Researcher: The target is a bacterial DUF5615 domain-containing protein: MKLLFDENLSPKLVAALADVFPDSAHVDRAGLGSANDGTVWEYAREHGFTLVSKDSDFHEKSFLHGYPPKVIWIKRGNCTNKQIEMILRNKAEHIQAMINDPDAAFLILL

The starting nanobody, numbered sequentially along its chain, is: QVQLQESGGGLVMTGGSLRLSCAVSGRYFVPNIYAWFRQAPGKEREFVSGMDKFLGTTYSADSVKDRFTISRDKTKNTVYLQMNSLKPEDTAVYYCAASYIVDDEAIRNPELYMYWGQGTQVTVSS

The predicted pose of the binder on its target:
């Protein structure tokens, strides 16, 4: 199960979460650092990623279009990279269950 | 959008049982957590029971622990509240609530819930 971190998240999350989310990537490393949301969405769909972002744009796309890709929206205000890492680590079981559930398209974390 | 419709309320004698149902519709991709809240006349809305569909974890208020059980039928997209050993103090309007937000610490907080039903009256007589 692999995550694609949007530009509003740190690329350092890839290595920090490699024990629970192996094969994850950041849009910068995928050559998508300046790509619009539609291009990022299509890349995630094509390559089997779950999209992770801090803004609502991908959640809104998910709400309208469903999956693939599945989406995680981190709807938490000001937070450090460490806090984001811990949110994702603490919810890894929920995230895996959401990814495997055909009746689920997205998950919102606070 | 997501619509929640409660049913199964009514009048019951002390010591009796009721099962409330909450039909979930309006979206292909259903919410992630579900809860029942209740509101008696002149009181604040209070948490009764909640569940997380992913892990199956359930939560209950102390006042209803061991008497009320929340459950979900995935195939019917319906959430239930089985209420046993009913008491007059359980008299209230019962609301179904749902959310896409997953937060174990806030599951008891009505502000977590994005969608609400219209409510069903439960009246427990002496």

Modeller: All structures and binding changes here are computed predictions, not measurements.

Researcher: Binder F29 in CDR1 lies against target G66, Y67 and D103 to A105, while K53 in CDR2 forms a salt bridge with target D101. What happens to binding with F29→S and K53→R?

Modeller: It is predicted to improve, making this mutant the running best. S29 hydrogen-bonds to the target's A105 backbone and touches A105 and F106; R53 keeps the bridge. A small polar group may suit that exposed backbone, though either replacement could be responsible.

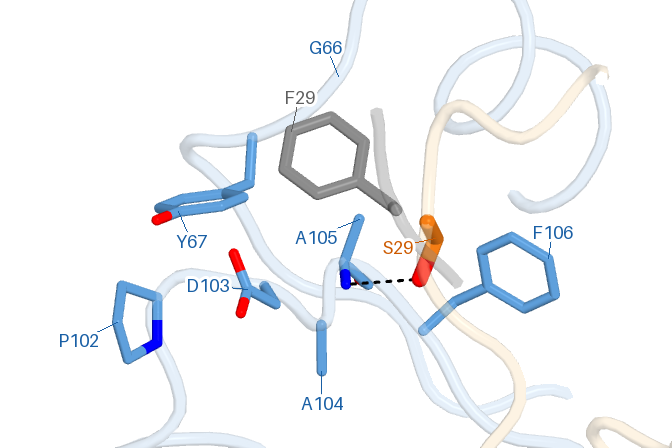
F29→S near target A105 and F106, with the old side chain gray, the new orange and target residues blue. The close-ups each come from a single predicted structure, whose polar contacts are dashed; the discussion ignores those that don't recur across predictions.

Researcher: Binder Y28 touches target G66, D52 hydrogen-bonds to target H94, and D104 in CDR3 pairs with target K91. Do Y28→F, D52→S and D104→R affect binding?

Modeller: They seem to: predicted binding weakens sharply. F28 adds target H65, but both polar links disappear. Putting arginine beside a positively charged lysine probably contributes.

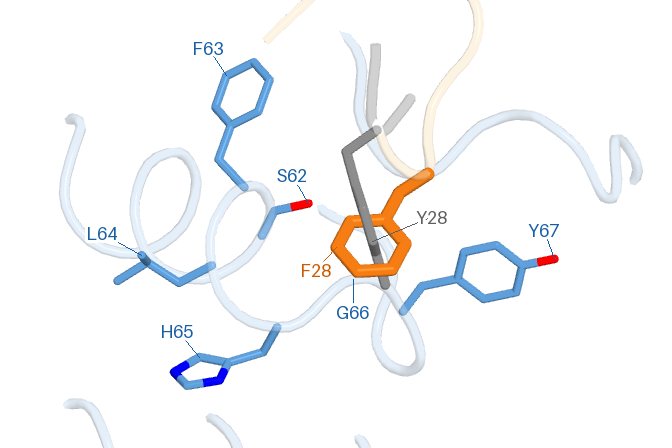
Y28→F near target H65 and G66.

Researcher: Binder L55 rests on target E93 and H94, Y100 on F106 and I108, and the binder's D103 grazes target K91. What do L55→S, Y100→R and D103→G do to affinity?

Modeller: They lower it, in the model. R100 keeps tyrosine's contacts, including a backbone hydrogen bond to target I108, but S55 and G103 hardly reach the target, and the K91 bridge goes. Lost packing and a charge on a hydrophobic strand are plausible costs.

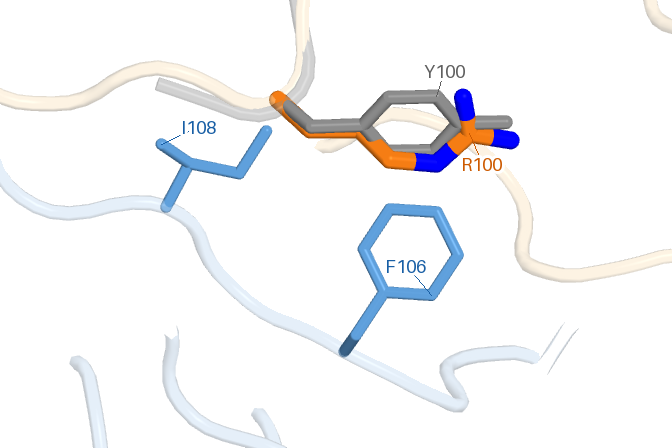
Y100→R beside target F106 and I108.

Researcher: Binder Y28 touches target G66; N32 and T57 have no steady partners. Do Y28→H, N32→A and T57→L improve binding, or are they a liability?

Modeller: They improve predicted binding and join the running best. H28 settles against target S62, F63 and F106, while A32 only brushes L107 and L57 makes no lasting contact. Histidine's wider packing may help, but its share isn't isolated.

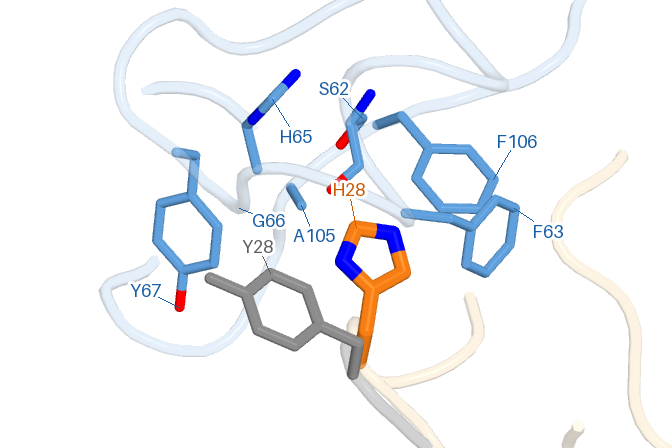
Y28→H among target S62, F63 and F106.

Researcher: Binder V30 bonds to target D103 through the backbone, F54 covers H94, A97, M98, D101, A104 and L107, and I101 touches I108 and L110. What happens with V30→F, F54→I and I101→V?

Modeller: Binding probably stays level, so the running best stands. F30 and V101 preserve their contacts. I54 gives up target D101 and A104 but still covers the helix, which may be enough.

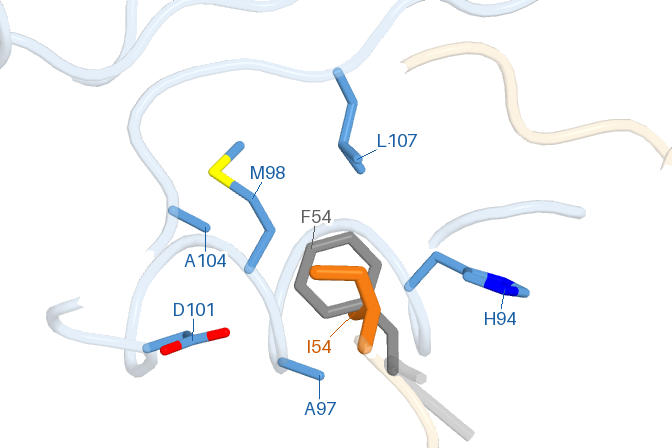
F54→I beside target H94, A97 and M98.

Researcher: Binder I101 lies on target I108 and L110; V102 touches K91, H94 and L107, with a backbone bond to I108. Do I101→W and V102→W affect binding?

Modeller: Apparently so: computed binding falls steeply. Most contacts survive, and W102 trades target L107 for a hydrogen bond to H94, so contacts alone explain little. Two bulky rings may fit poorly here.

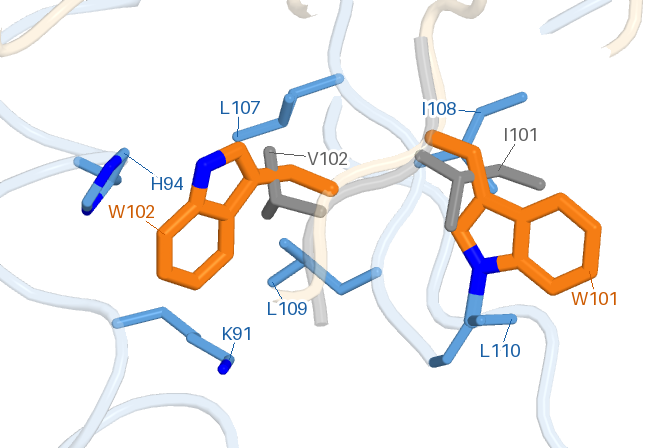
I101→W and V102→W near target H94 and L107 to L110.

Researcher: Binder S29 bonds to the target's A105 backbone, and F54 spans the H94 helix and its neighbours. What do S29→V and F54→L do to affinity?

Modeller: They leave predicted affinity about unchanged, and neither is kept. V29 loses the hydrogen bond but still touches target A105 and F106; L54 retains H94, A97 and M98. That remaining packing may suffice, or opposing effects may cancel.

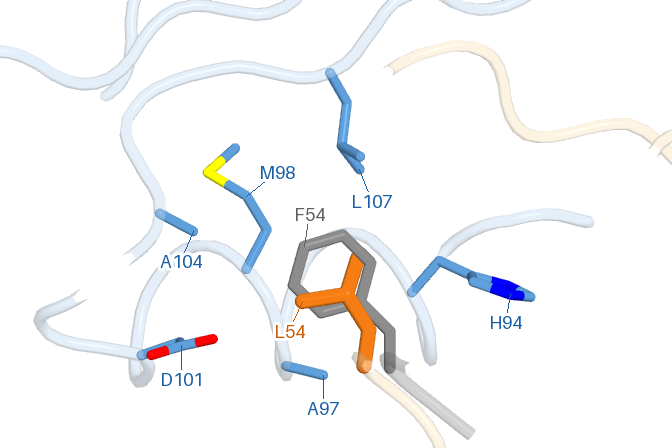
F54→L beside target H94, A97 and M98.

Researcher: Binder L55 leans on target E93 and H94, and D104 pairs with K91. Are L55→H and D104→E a help or a liability?

Modeller: A liability, by prediction. H55 gains a hydrogen bond to target H94 but leaves E93. E104 loses the salt bridge despite keeping the charge, suggesting that side-chain length matters.

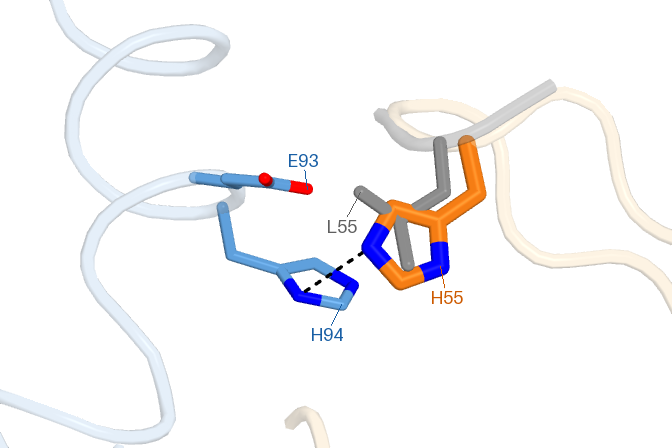
L55→H beside target E93 and H94.

Researcher: Binder R53 pairs with target D101, next to F54 on the target's helix. What happens with R53→N and F54→Q?

Modeller: Binding probably holds steady, and the running best stays. The bridge vanishes and Q54 touches only target H94 and A97. That bridge may be dispensable, or new contacts elsewhere, including binder S29 and V30 on target A104, may compensate.

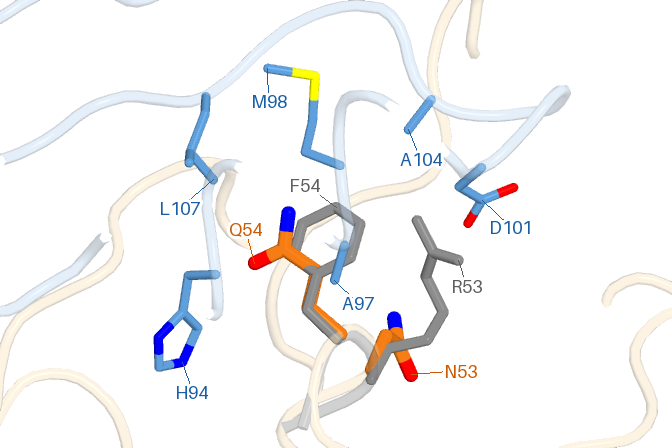
R53→N and F54→Q near target H94, A97 and D101.

Researcher: Binder F54 still covers that helix, and Y100 lies on target F106 and I108. Do F54→L and Y100→F affect binding?

Modeller: They seem to: modelled binding improves, giving a new running best. L54 touches target H94, A97 and M98, and F100 keeps tyrosine's contacts. Binder H28 shifts onto H65 and G66, bonding to the L64 backbone. Shedding a hydroxyl may suit the hydrophobic strand, since F54→L brought no gain alongside S29→V, but neither replacement appears alone.

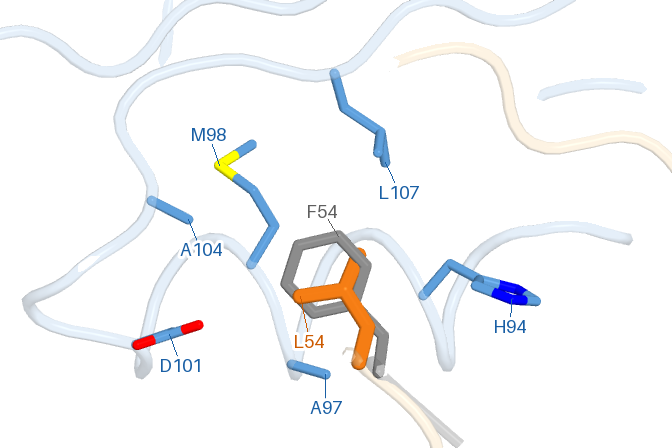
F54→L against target H94, A97 and M98.

Researcher: Binder L55 touches target E93 and H94, I101 touches I108 and L110, and Y115 has no steady partner. What do L55→I, I101→V and Y115→L do to affinity?

Modeller: They lower predicted affinity. Contacts at all three positions are unchanged and don't explain it, although a salt bridge from framework K74 to target D103 disappears.

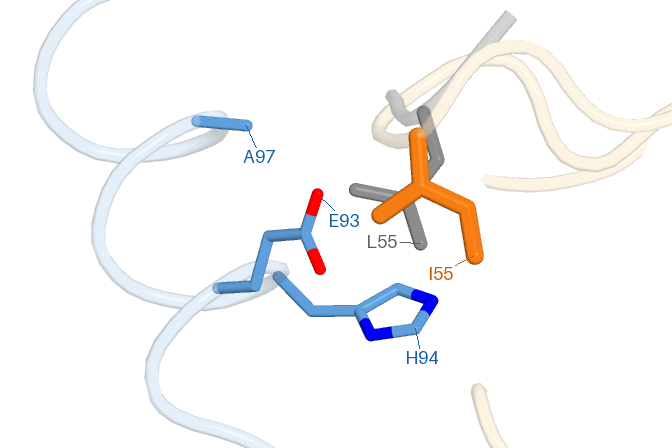
L55→I near target E93, H94 and A97.

Researcher: Binder S29 bonds to target A105, and F100 rests on F106 and I108. Do S29→V and F100→V help or hinder?

Modeller: They are predicted to hinder. V29 moves to target F63, and binder V30 loses its backbone bond to target D103. V100 keeps the same partners but may cover them less fully. As S29→V was tolerated in an earlier mutant, the lost ring or the combination may matter.

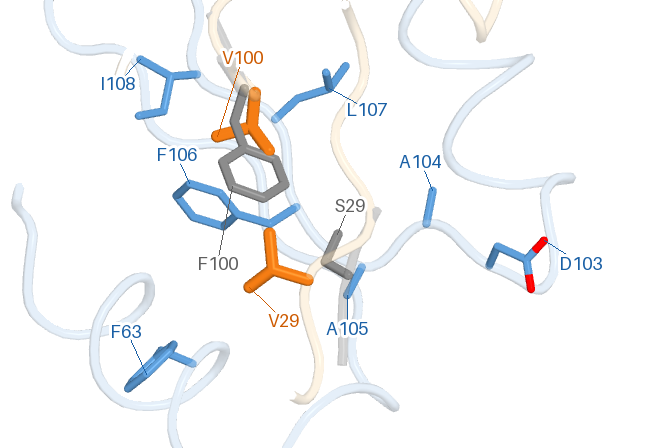
S29→V and F100→V near target F63, A105, F106 and I108.

Researcher: Binder D52 hydrogen-bonds to target H94, while L55 presses on E93 and H94. What happens with D52→L and L55→N?

Modeller: Binding probably deteriorates a great deal. Both new residues scarcely reach target H94, binder L54 leaves it too, and the K91 bridge breaks. The hold on this helix seems to loosen as a whole.

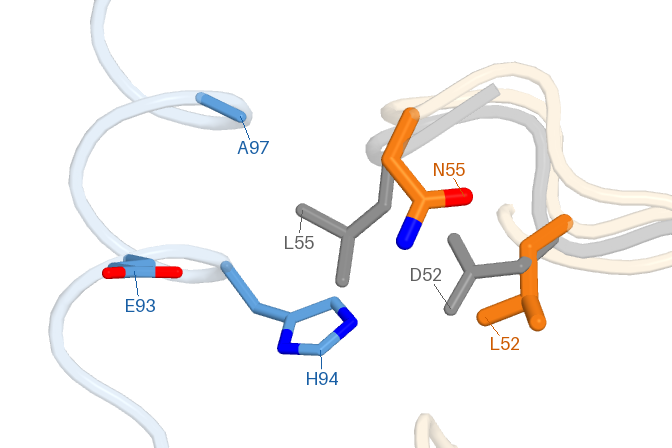
D52→L and L55→N near target E93, H94 and A97.

Researcher: With binder L55 on target E93 and H94, and Y115 lacking a steady contact, do L55→T and Y115→V affect binding?

Modeller: It appears so: predicted binding weakens. T55 keeps only target H94, perhaps being too short for E93. V115 has no partner either, though it could affect the binder's own loop.

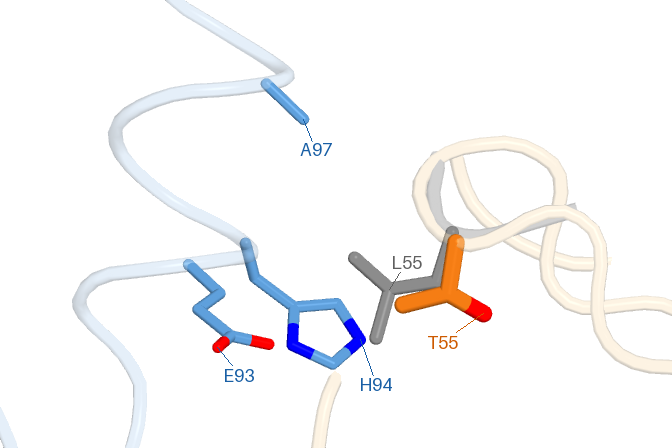
L55→T near target E93, H94 and A97.

Researcher: Binder L54 covers target H94, A97 and M98, with L55 on E93 and H94. What do L54→P and L55→F do to affinity?

Modeller: They reduce it, the model suggests. F55 adds target A97, but P54 merely skims that residue. Proline probably sacrifices helix packing and may distort CDR2.

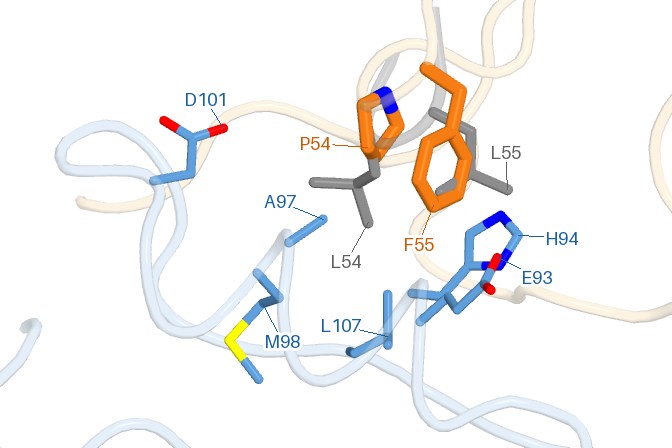
L54→P and L55→F near target E93, H94, A97 and M98.

Researcher: Binder H28 bonds to the target's L64 backbone and touches H65 and G66; L54 sits on the H94 helix. Are H28→N and L54→N an improvement or a liability?

Modeller: A predicted liability. N28 bonds to the target's F63 backbone instead and loses H65, while N54 keeps only H94. Both short amides probably offer too little packing surface.

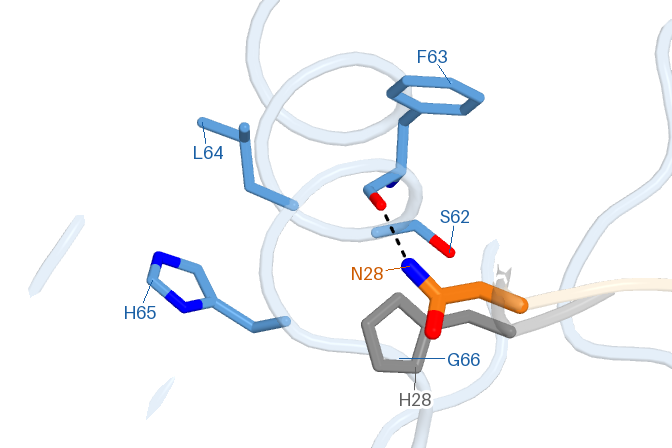
H28→N beside target F63 to G66.

Researcher: Which design is best overall?

Modeller: The one carrying F29→S, K53→R, Y28→H, N32→A, T57→L, F54→L and Y100→F, predicted to bind far better than the start: QVQLQESGGGLVMTGGSLRLSCAVSGRHSVPAIYAWFRQAPGKEREFVSGMDRLLGLTYSADSVKDRFTISRDKTKNTVYLQMNSLKPEDTAVYYCAASFIVDDEAIRNPELYMYWGQGTQVTVSS

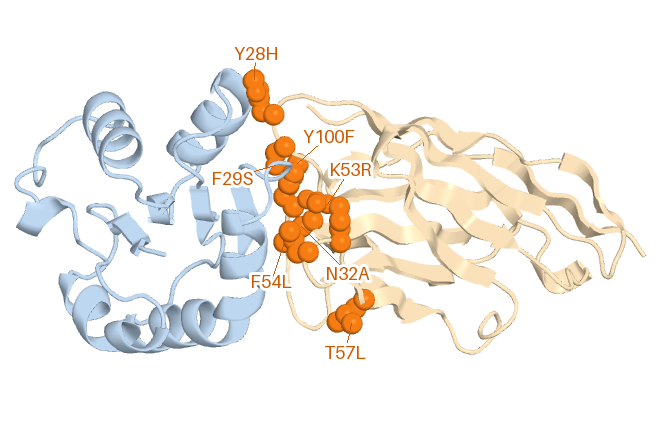
The final complex, target pale blue and binder pale orange, with side chains differing from the start as orange spheres.

Researcher: What does this target want from a binder?

Modeller: The predictions favor a hydrophobic CDR3 along the target's F106 to L110 stretch: phenylalanine at binder 100 and modest branched residues at 101 and 102, with 100 and 102 bonding to the I108 backbone. Around target H94, they favor binder D52, leucine at 55 and a side chain at 54 that reaches A97, with D104 pairing with target K91. In CDR1, they favor H28 and S29 bonding to exposed target backbone. The bridge from binder 53 looks less important.

They argue against paired tryptophans at 101 and 102, proline or asparagine at 54, and replacing D52, L55 or D104. Every mutant changes several residues, so these preferences remain inferences.